The target was a BadM/Rrf2 family transcriptional regulator from Nostocales.

Target sequence: MELSHKFEYALVAMLEIAKSYKSREPRQIKEIAEIQNIPVRYLDQLLGILRSGGLIKSIRGAKGGYILARKPENISVLDVYRCIERLDDVVSVFDTKIKSPNVAQEIWQEATDAAQSVLQKYTLFDLCEKLAVRKQMELMYYI

Its site was a largely helical, hydrophobic surface that included F94, W108, A115 and V118, along with the charged K97 and K130.

The starting minibinder had 78 residues: GKPSLEELYEMREAIIRLLRLYRFVILLLASEAEENEDIRDVLQRMIKYYREAKEMLEEVEEEIAEKEREEEREEEGQ

The predicted pose of the binder on its target:
């Protein structure tokens, strides 16, 4: 259950880091974990993945932490999703391992393409401006 | 032929991951659908895709249950 929310935790973490982009102040993992109520060790794994994906950078030292690798306007929600989820692997299961003989496989690809197009249109900047993303994630959690 | 139990488990996991993606997209679109007809059209399509994926998940879970019962009978018959 909790592992299924990996992307959502990564997204809210990215939004916390994005809030400090203008000040260029690195965000510390303990601050992010406290604000978003994420276990520190789990958040550390997610930030590692996001760093390896080129979306954040780590800053060393006593006042270190994490900063965005680029402007929040230039990081799409799809960028975060692809970094955390191997979407190509999911579609590949339908293409190669499931070997479905019917038209449903084409519909799955169409559906996934439509979803990706939506994720591409929204940036971290857009989400920071709109609403508290944590509140929306909590609502999605209960649906 | 018919997929193996291992293939069915892989199908189930893949469908669950797609359902999560579609649900997130639906919630994103729903926040803006009131003011934009194009967003409402995409939202309706995504809801249809979500329903179809849920139906497929139910079918896969039924096949898993049947195949697990078959394997239990074969093991007991030894």
């Amino acid at each position: 259950m909790e592992l299924s929310h990996k992307f959502e935790y990564a997204l809210v973490a990215m939004l916390e880091i994005a809030k400090s982009y203008k000040s260029r102040e690195p965000r510390q993992i303990k601050e992010i974990a406290e604000i978003q109520n994420i276990p520190v060790r789990y958040l550390d794994q997610l930030l590692g993945i996001l760093r390896s994906g080129g979306l954040i950078k780590s800053i060393r030292g006593a006042k270190g932490g994490y900063i965005l690798a680029r402007k929040p306007e230039n990081i799409s929600v799809l960028d975060v999703y692809r970094c955390i989820e191997r979407l190509d692997d999911v579609v590949s299961v339908f293409d190669t391992k499931i070997k479905s003989p019917n038209v449903a496989q084409e519909i799955w690809q169409e559906a996934t393409d439509a979803a990706q197009s939506v994720l591409q249109k929204y940036t971290l900047f857009d989400l920071c401006e709109k609403l508290a993303v944590r509140k929306q994630m909590e609502l999605m959690y209960y649906i | 032929g018919k997929p193996s139990l291992e293939e069915l488990y892989e199908m189930r996991e893949a469908i669950i991951r797609l359902l999560r993606l579609y649900r997130f997209v639906i919630l994103l679109l729903a926040s803006e659908a009131e003011e934009n007809e194009d967003i409402r059209d995409v939202l309706q399509r995504m809801i249809k895709y979500y329903r179809e994926a849920k139906e497929m998940l139910e079918e896969v879970e039924e096949e898993i249950a049947e195949k697990e019962r078959e394997e239990e009978r074969e093991e007991e018959g030894q």

The binder met this surface mainly through its first helix, with support from its second. All structures and outcomes here were computed, so the rankings reflect predicted interface scores rather than measured affinities. Each candidate was built from, and compared with, the best design so far, called the reference.

## Candidate 1

R23W and F24W, both in the first helix, ranked lower than the starting design. Binder position 23 exchanged a hydrogen bond to the target's M140 backbone for contact with I143. The binder's W24 kept target F7 and L11 and reached E8, but lost L119, M137 and M140, perhaps because the larger ring sat differently.

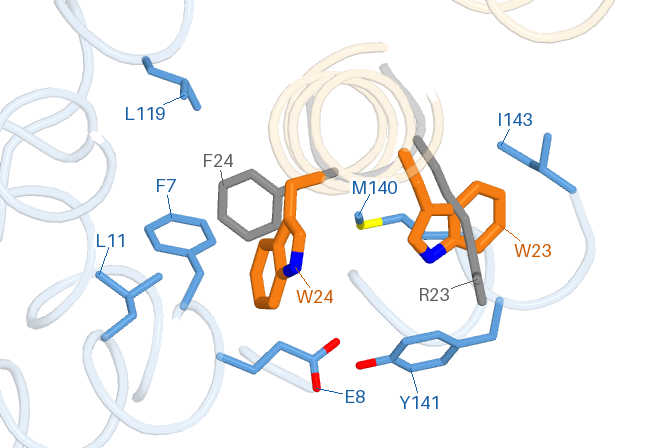
R23W and F24W are shown with old side chains in gray, new ones in orange, and target residues including F7, L11 and M140 in blue. Throughout, dashed lines are the polar contacts of just the one model drawn; only those that persist from model to model count as bonds in the text.

## Candidate 2

E7D, A14L and R20A left the ranking about the same and were not kept. In the first helix, D7 formed a salt bridge with target K97, while L14 and A20 retained their predecessors' partners. Binder R17 lost target V90, so gains and losses may have cancelled.

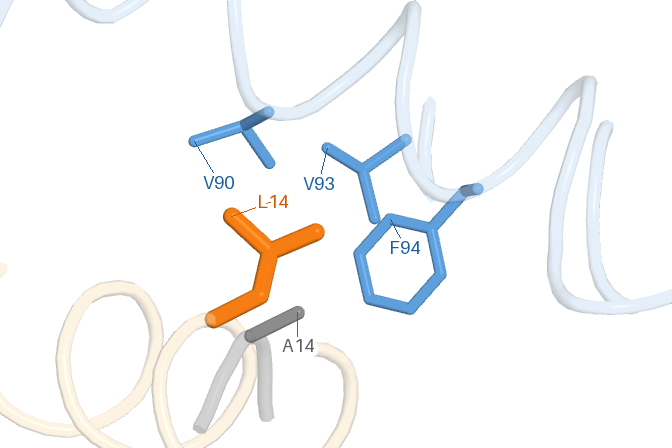
A14L is shown beside target V90, V93 and F94.

## Candidate 3

The predicted effect of R23K with M46I was negative. Binder position 23 again traded its hydrogen bond for contact with target I143. On the second helix, the branched isoleucine reached target A114, where flexible methionine had also reached A115. Binder Y22 lost its hydrogen bond to target T112 too, leaving several possible causes.

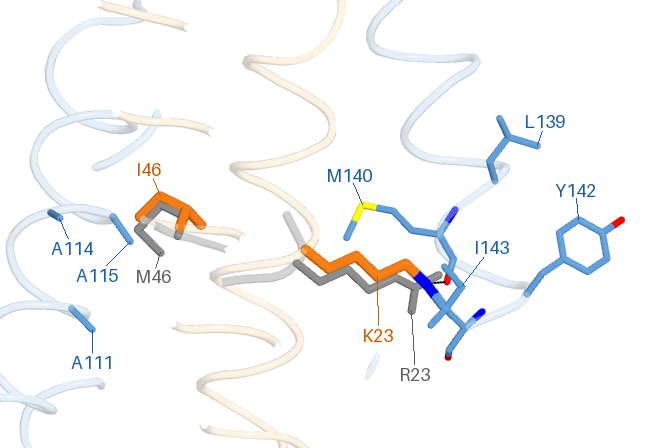
R23K and M46I appear with target A114, A115, M140 and I143.

## Candidate 4

R20D, V42Q and M56Y gave a design that was superior by the score, and it became the reference. On the second helix, Y56 kept methionine's contact with target W108 and added V103. Binder D20 still met target S4, and binder Q42 only grazed target V118 and K121. The broader aromatic surface at position 56 plausibly helped, although that substitution was never tested alone.

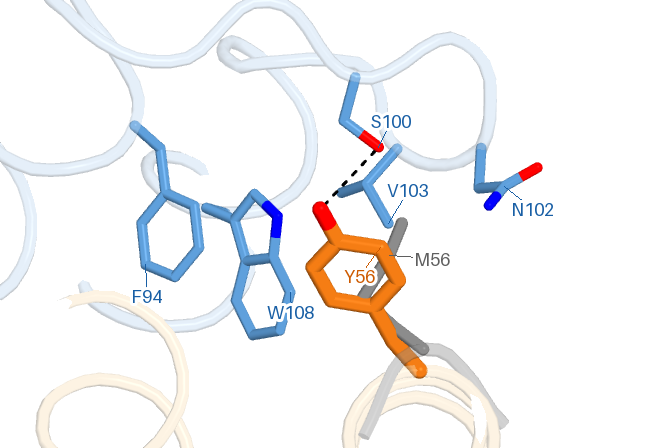
M56Y is shown with target F94, V103 and W108.

## Candidate 5

With L29V, E32W and Q42Y, the design was expected to be a much weaker binder. Binder E32 had made a hydrogen bond to target Y122 and a salt bridge to K130; tryptophan touched both but formed neither bond. Binder V29 still met target V118. On the second helix, Y42 hydrogen-bonded to the target's A114 backbone, while neighboring binder M46 lost A114 and A115, suggesting competition for space.

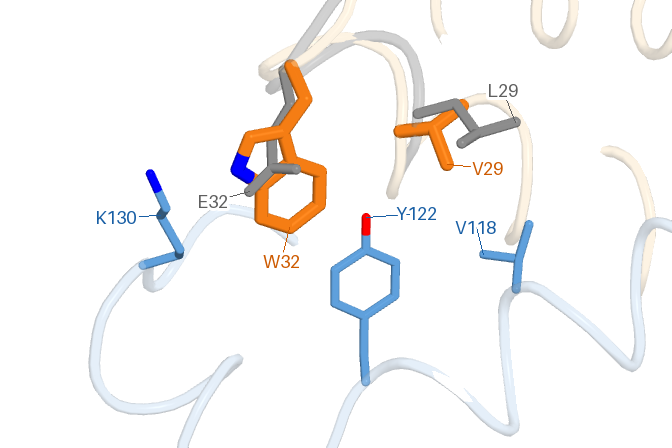
E32W and L29V appear beside target V118, Y122 and K130.

## Candidate 6

M11L and R23S had an essentially neutral predicted effect, so the reference stood. Binder position 11 switched from target I98 to F94, one hydrophobic partner for another. Binder R23 had only brushed target M140 in this reference, so serine probably had little to lose.

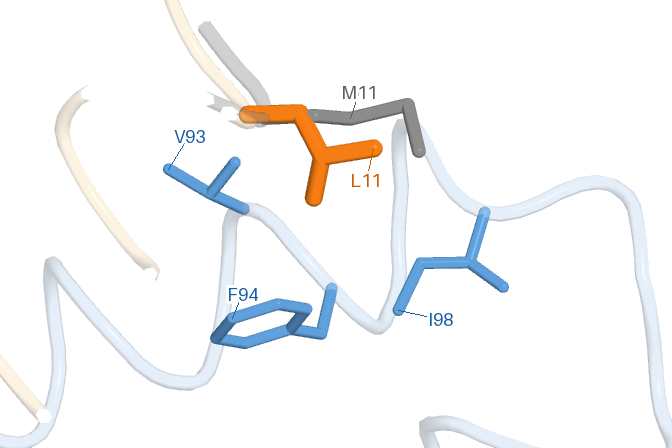
M11L is shown near target V93, F94 and I98.

## Candidate 7

E7W with L21T ranked far lower. Midway along the first helix, L21 had nestled among target Y81, L87, A115 and L119. The smaller, polar threonine hydrogen-bonded to Y81 but lost the others, probably leaving this hydrophobic pocket underfilled. Binder position 7 meanwhile shifted from target I98 to K97.

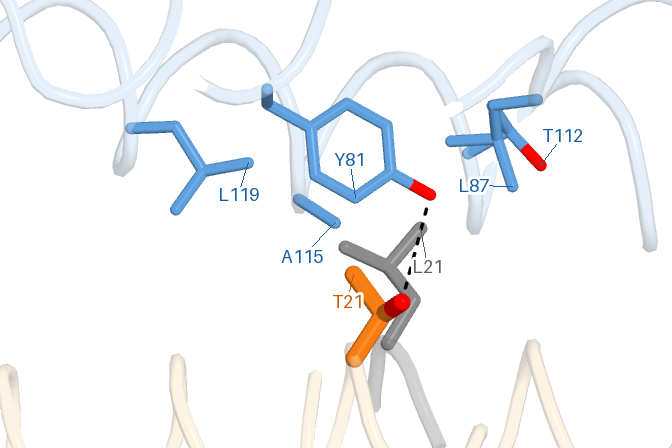
L21T is shown among target Y81, L87, A115 and L119.

## Candidate 8

L21F and Y56F were markedly inferior by the score. Binder F21 kept all of leucine's partners and added target Q116, so its contacts alone did not explain the drop, though the rigid ring may have crowded the pocket. Binder position 56, now without its hydroxyl, lost target V103, and binder I15 lost target W108.

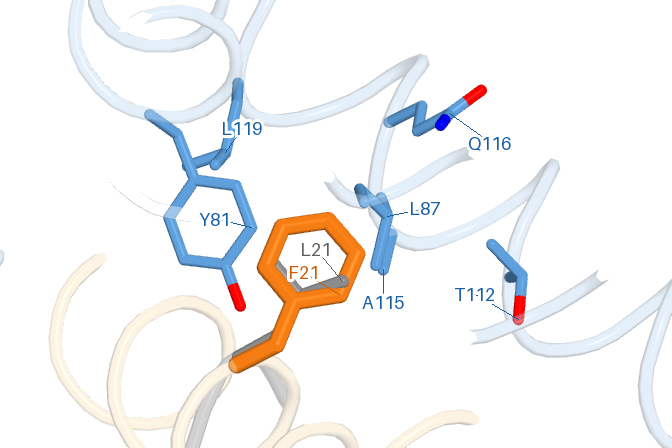
L21F appears with target Y81, L87, Q116 and L119.

## Candidate 9

For L29R and Q42H, the predicted effect was strongly negative. Binder L29 had made a simple hydrophobic contact with target V118. Arginine kept it and hydrogen-bonded to target Y122, but brought a positive charge close to K121. Repulsion may have outweighed both that bond and the firmer contact of binder H42 with V118.

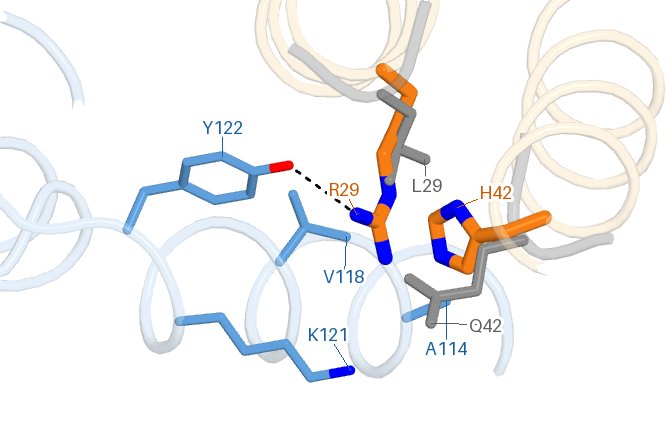
L29R and Q42H are shown with target V118, K121 and Y122.

## Candidate 10

Combining L21F, R23K and E52Y was expected to give a far weaker binder. Binder K23 had no lasting target contact, while Y52, on the second helix, settled against target I107, which glutamate had only skimmed. Binder F21 again added target Q116, and binder I15 again lost target W108. A second large drop, with different accompanying substitutions, strengthened the suspicion that phenylalanine fitted poorly here.

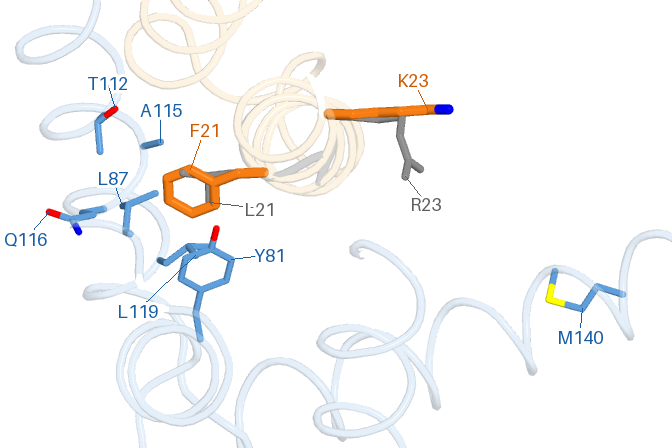
L21F and R23K appear with target Y81, L87, Q116 and M140.

## Candidate 11

R17L and E32R ranked lower than the reference. Binder L17 preserved the contact with target V90. Reversing the charge at binder position 32, however, replaced the salt bridge to target K130 with a close pair of positive charges, a likely penalty. Binder L21 also lost target L119.

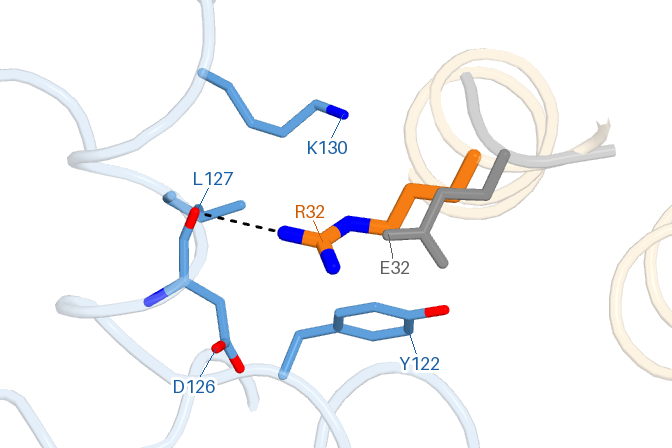
E32R is shown near target Y122, D126 and K130.

## Candidate 12

The design carrying L28V and L29I was far inferior by the score. Binder position 28 still touched target Y122, while position 29 moved from target V118 to Y122. Losing V118 may have mattered. Both new side chains also branch near the backbone, which generally suits a helix less well than leucine does.

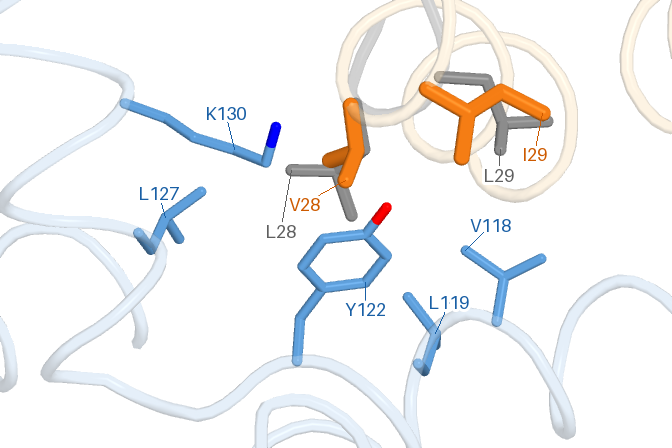
L28V and L29I appear beside target V118, L119 and Y122.

## Candidate 13

I15Y, Y22H and F24W had a negative predicted effect. Binder Y15 and H22 hydrogen-bonded to the target backbone at A104 and A111, but the first lost target F94 and the second lost T112 and A115. Binder W24 gave up target L11, V77 and L119 for E8 and M137. The new polar bonds apparently failed to compensate for disrupted hydrophobic packing along the first helix.

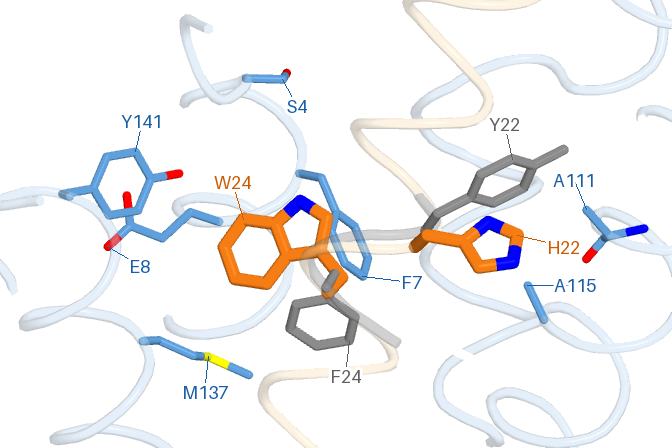
F24W and Y22H are shown with target F7, E8, A111 and A115.

## Candidate 14

D20E, R23E and E59I ranked about level with the reference and were set aside. Binder E20 kept the contact with target S4. Binder positions 23 and 59 had at most fleeting target contacts before and after, which probably explained their tolerance.

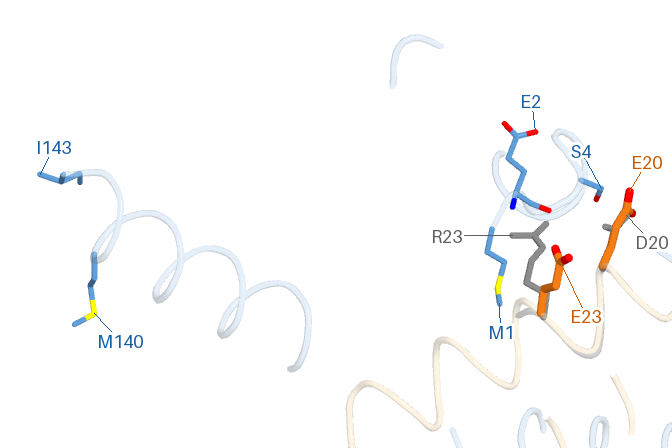
D20E and R23E appear near target M1, S4 and M140.

## Candidate 15

With Y22F and E32D, the design was expected to be a stronger binder, and it became the reference. Binder F22 stayed against target A111 and A115 while giving up the hydrogen bond to T112. The binder's shorter D32 preserved both the hydrogen bond to target Y122 and the salt bridge to K130, and the backbone of binder L28 gained a hydrogen bond to Y122. Aspartate may have let the helix sit closer, but neither substitution was isolated. Binder I15 lost target W108 here too, so that loss was not necessarily harmful.

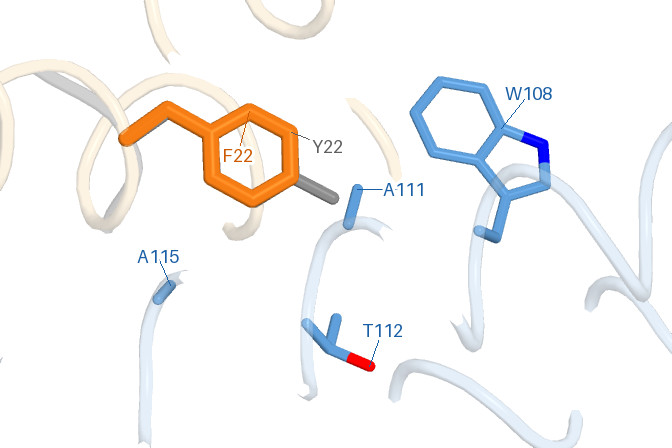
Y22F is shown with target W108, A111, T112 and A115.

## Candidate 16

E7Q and M11L were roughly equivalent to the reference by the score and were not carried forward. Binder L11 kept target I98 and added V93 and F94, whereas binder Q7 loosened the contact with target K97. As before, leucine at position 11 changed the contacts without an evident advantage.

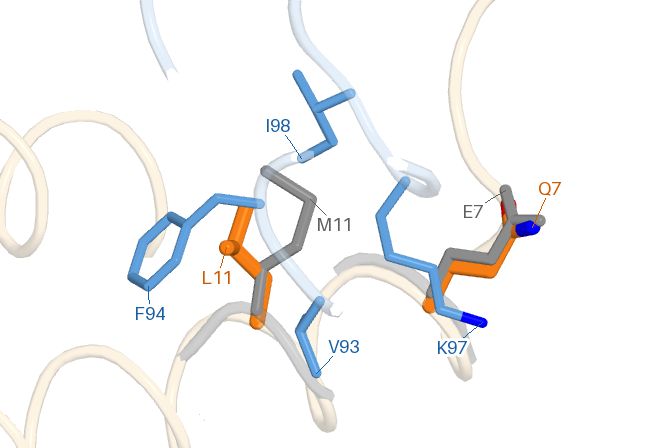
M11L and E7Q appear with target V93, F94, K97 and I98.

## The resulting design

Candidate 15 was the best overall and ranked higher than the start, carrying R20D, Y22F, E32D, V42Q and M56Y.

Final sequence: GKPSLEELYEMREAIIRLLDLFRFVILLLASDAEENEDIRDQLQRMIKYYREAKEYLEEVEEEIAEKEREEEREEEGQ

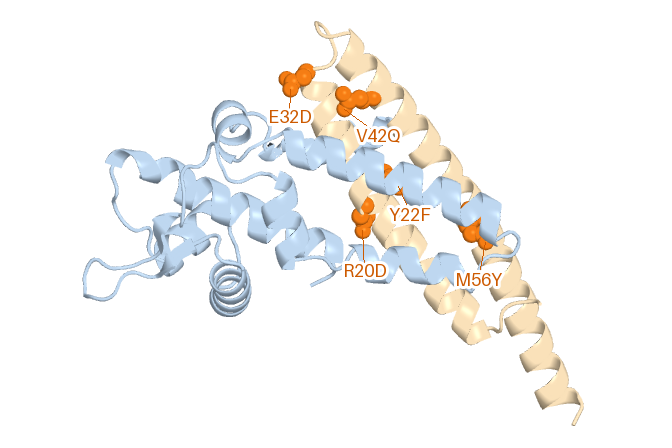
The whole final complex shows the target in pale blue and the binder in pale orange, with side chains that differ from the start as orange spheres.

So what did this target want? The predictions favored a hydrophobic face along the binder's first helix: A14, I15 and L18 around target F94, leucine at 21 against target Y81 and L87, phenylalanine at 22 over target A111 and A115, phenylalanine at 24 beside target F7 and L11, and V25 and L29 against target V118. They also favored an acidic residue at binder position 32, aspartate in the best design, to engage target Y122 and K130. From the second helix, M46 covered target A114 and A115, Y49 met target A111, and A53 and Y56 met target W108.

Judging from combined substitutions, the predictions argued against threonine or phenylalanine at binder position 21, tryptophan at 24, replacing the leucines at 28 and 29, and placing positive charge near target K121 or K130. Binder positions 11 and 20 appeared more forgiving. Overall, they favored side chains of matching size and charge over added bulk or extra hydrogen bonds made at the expense of packing.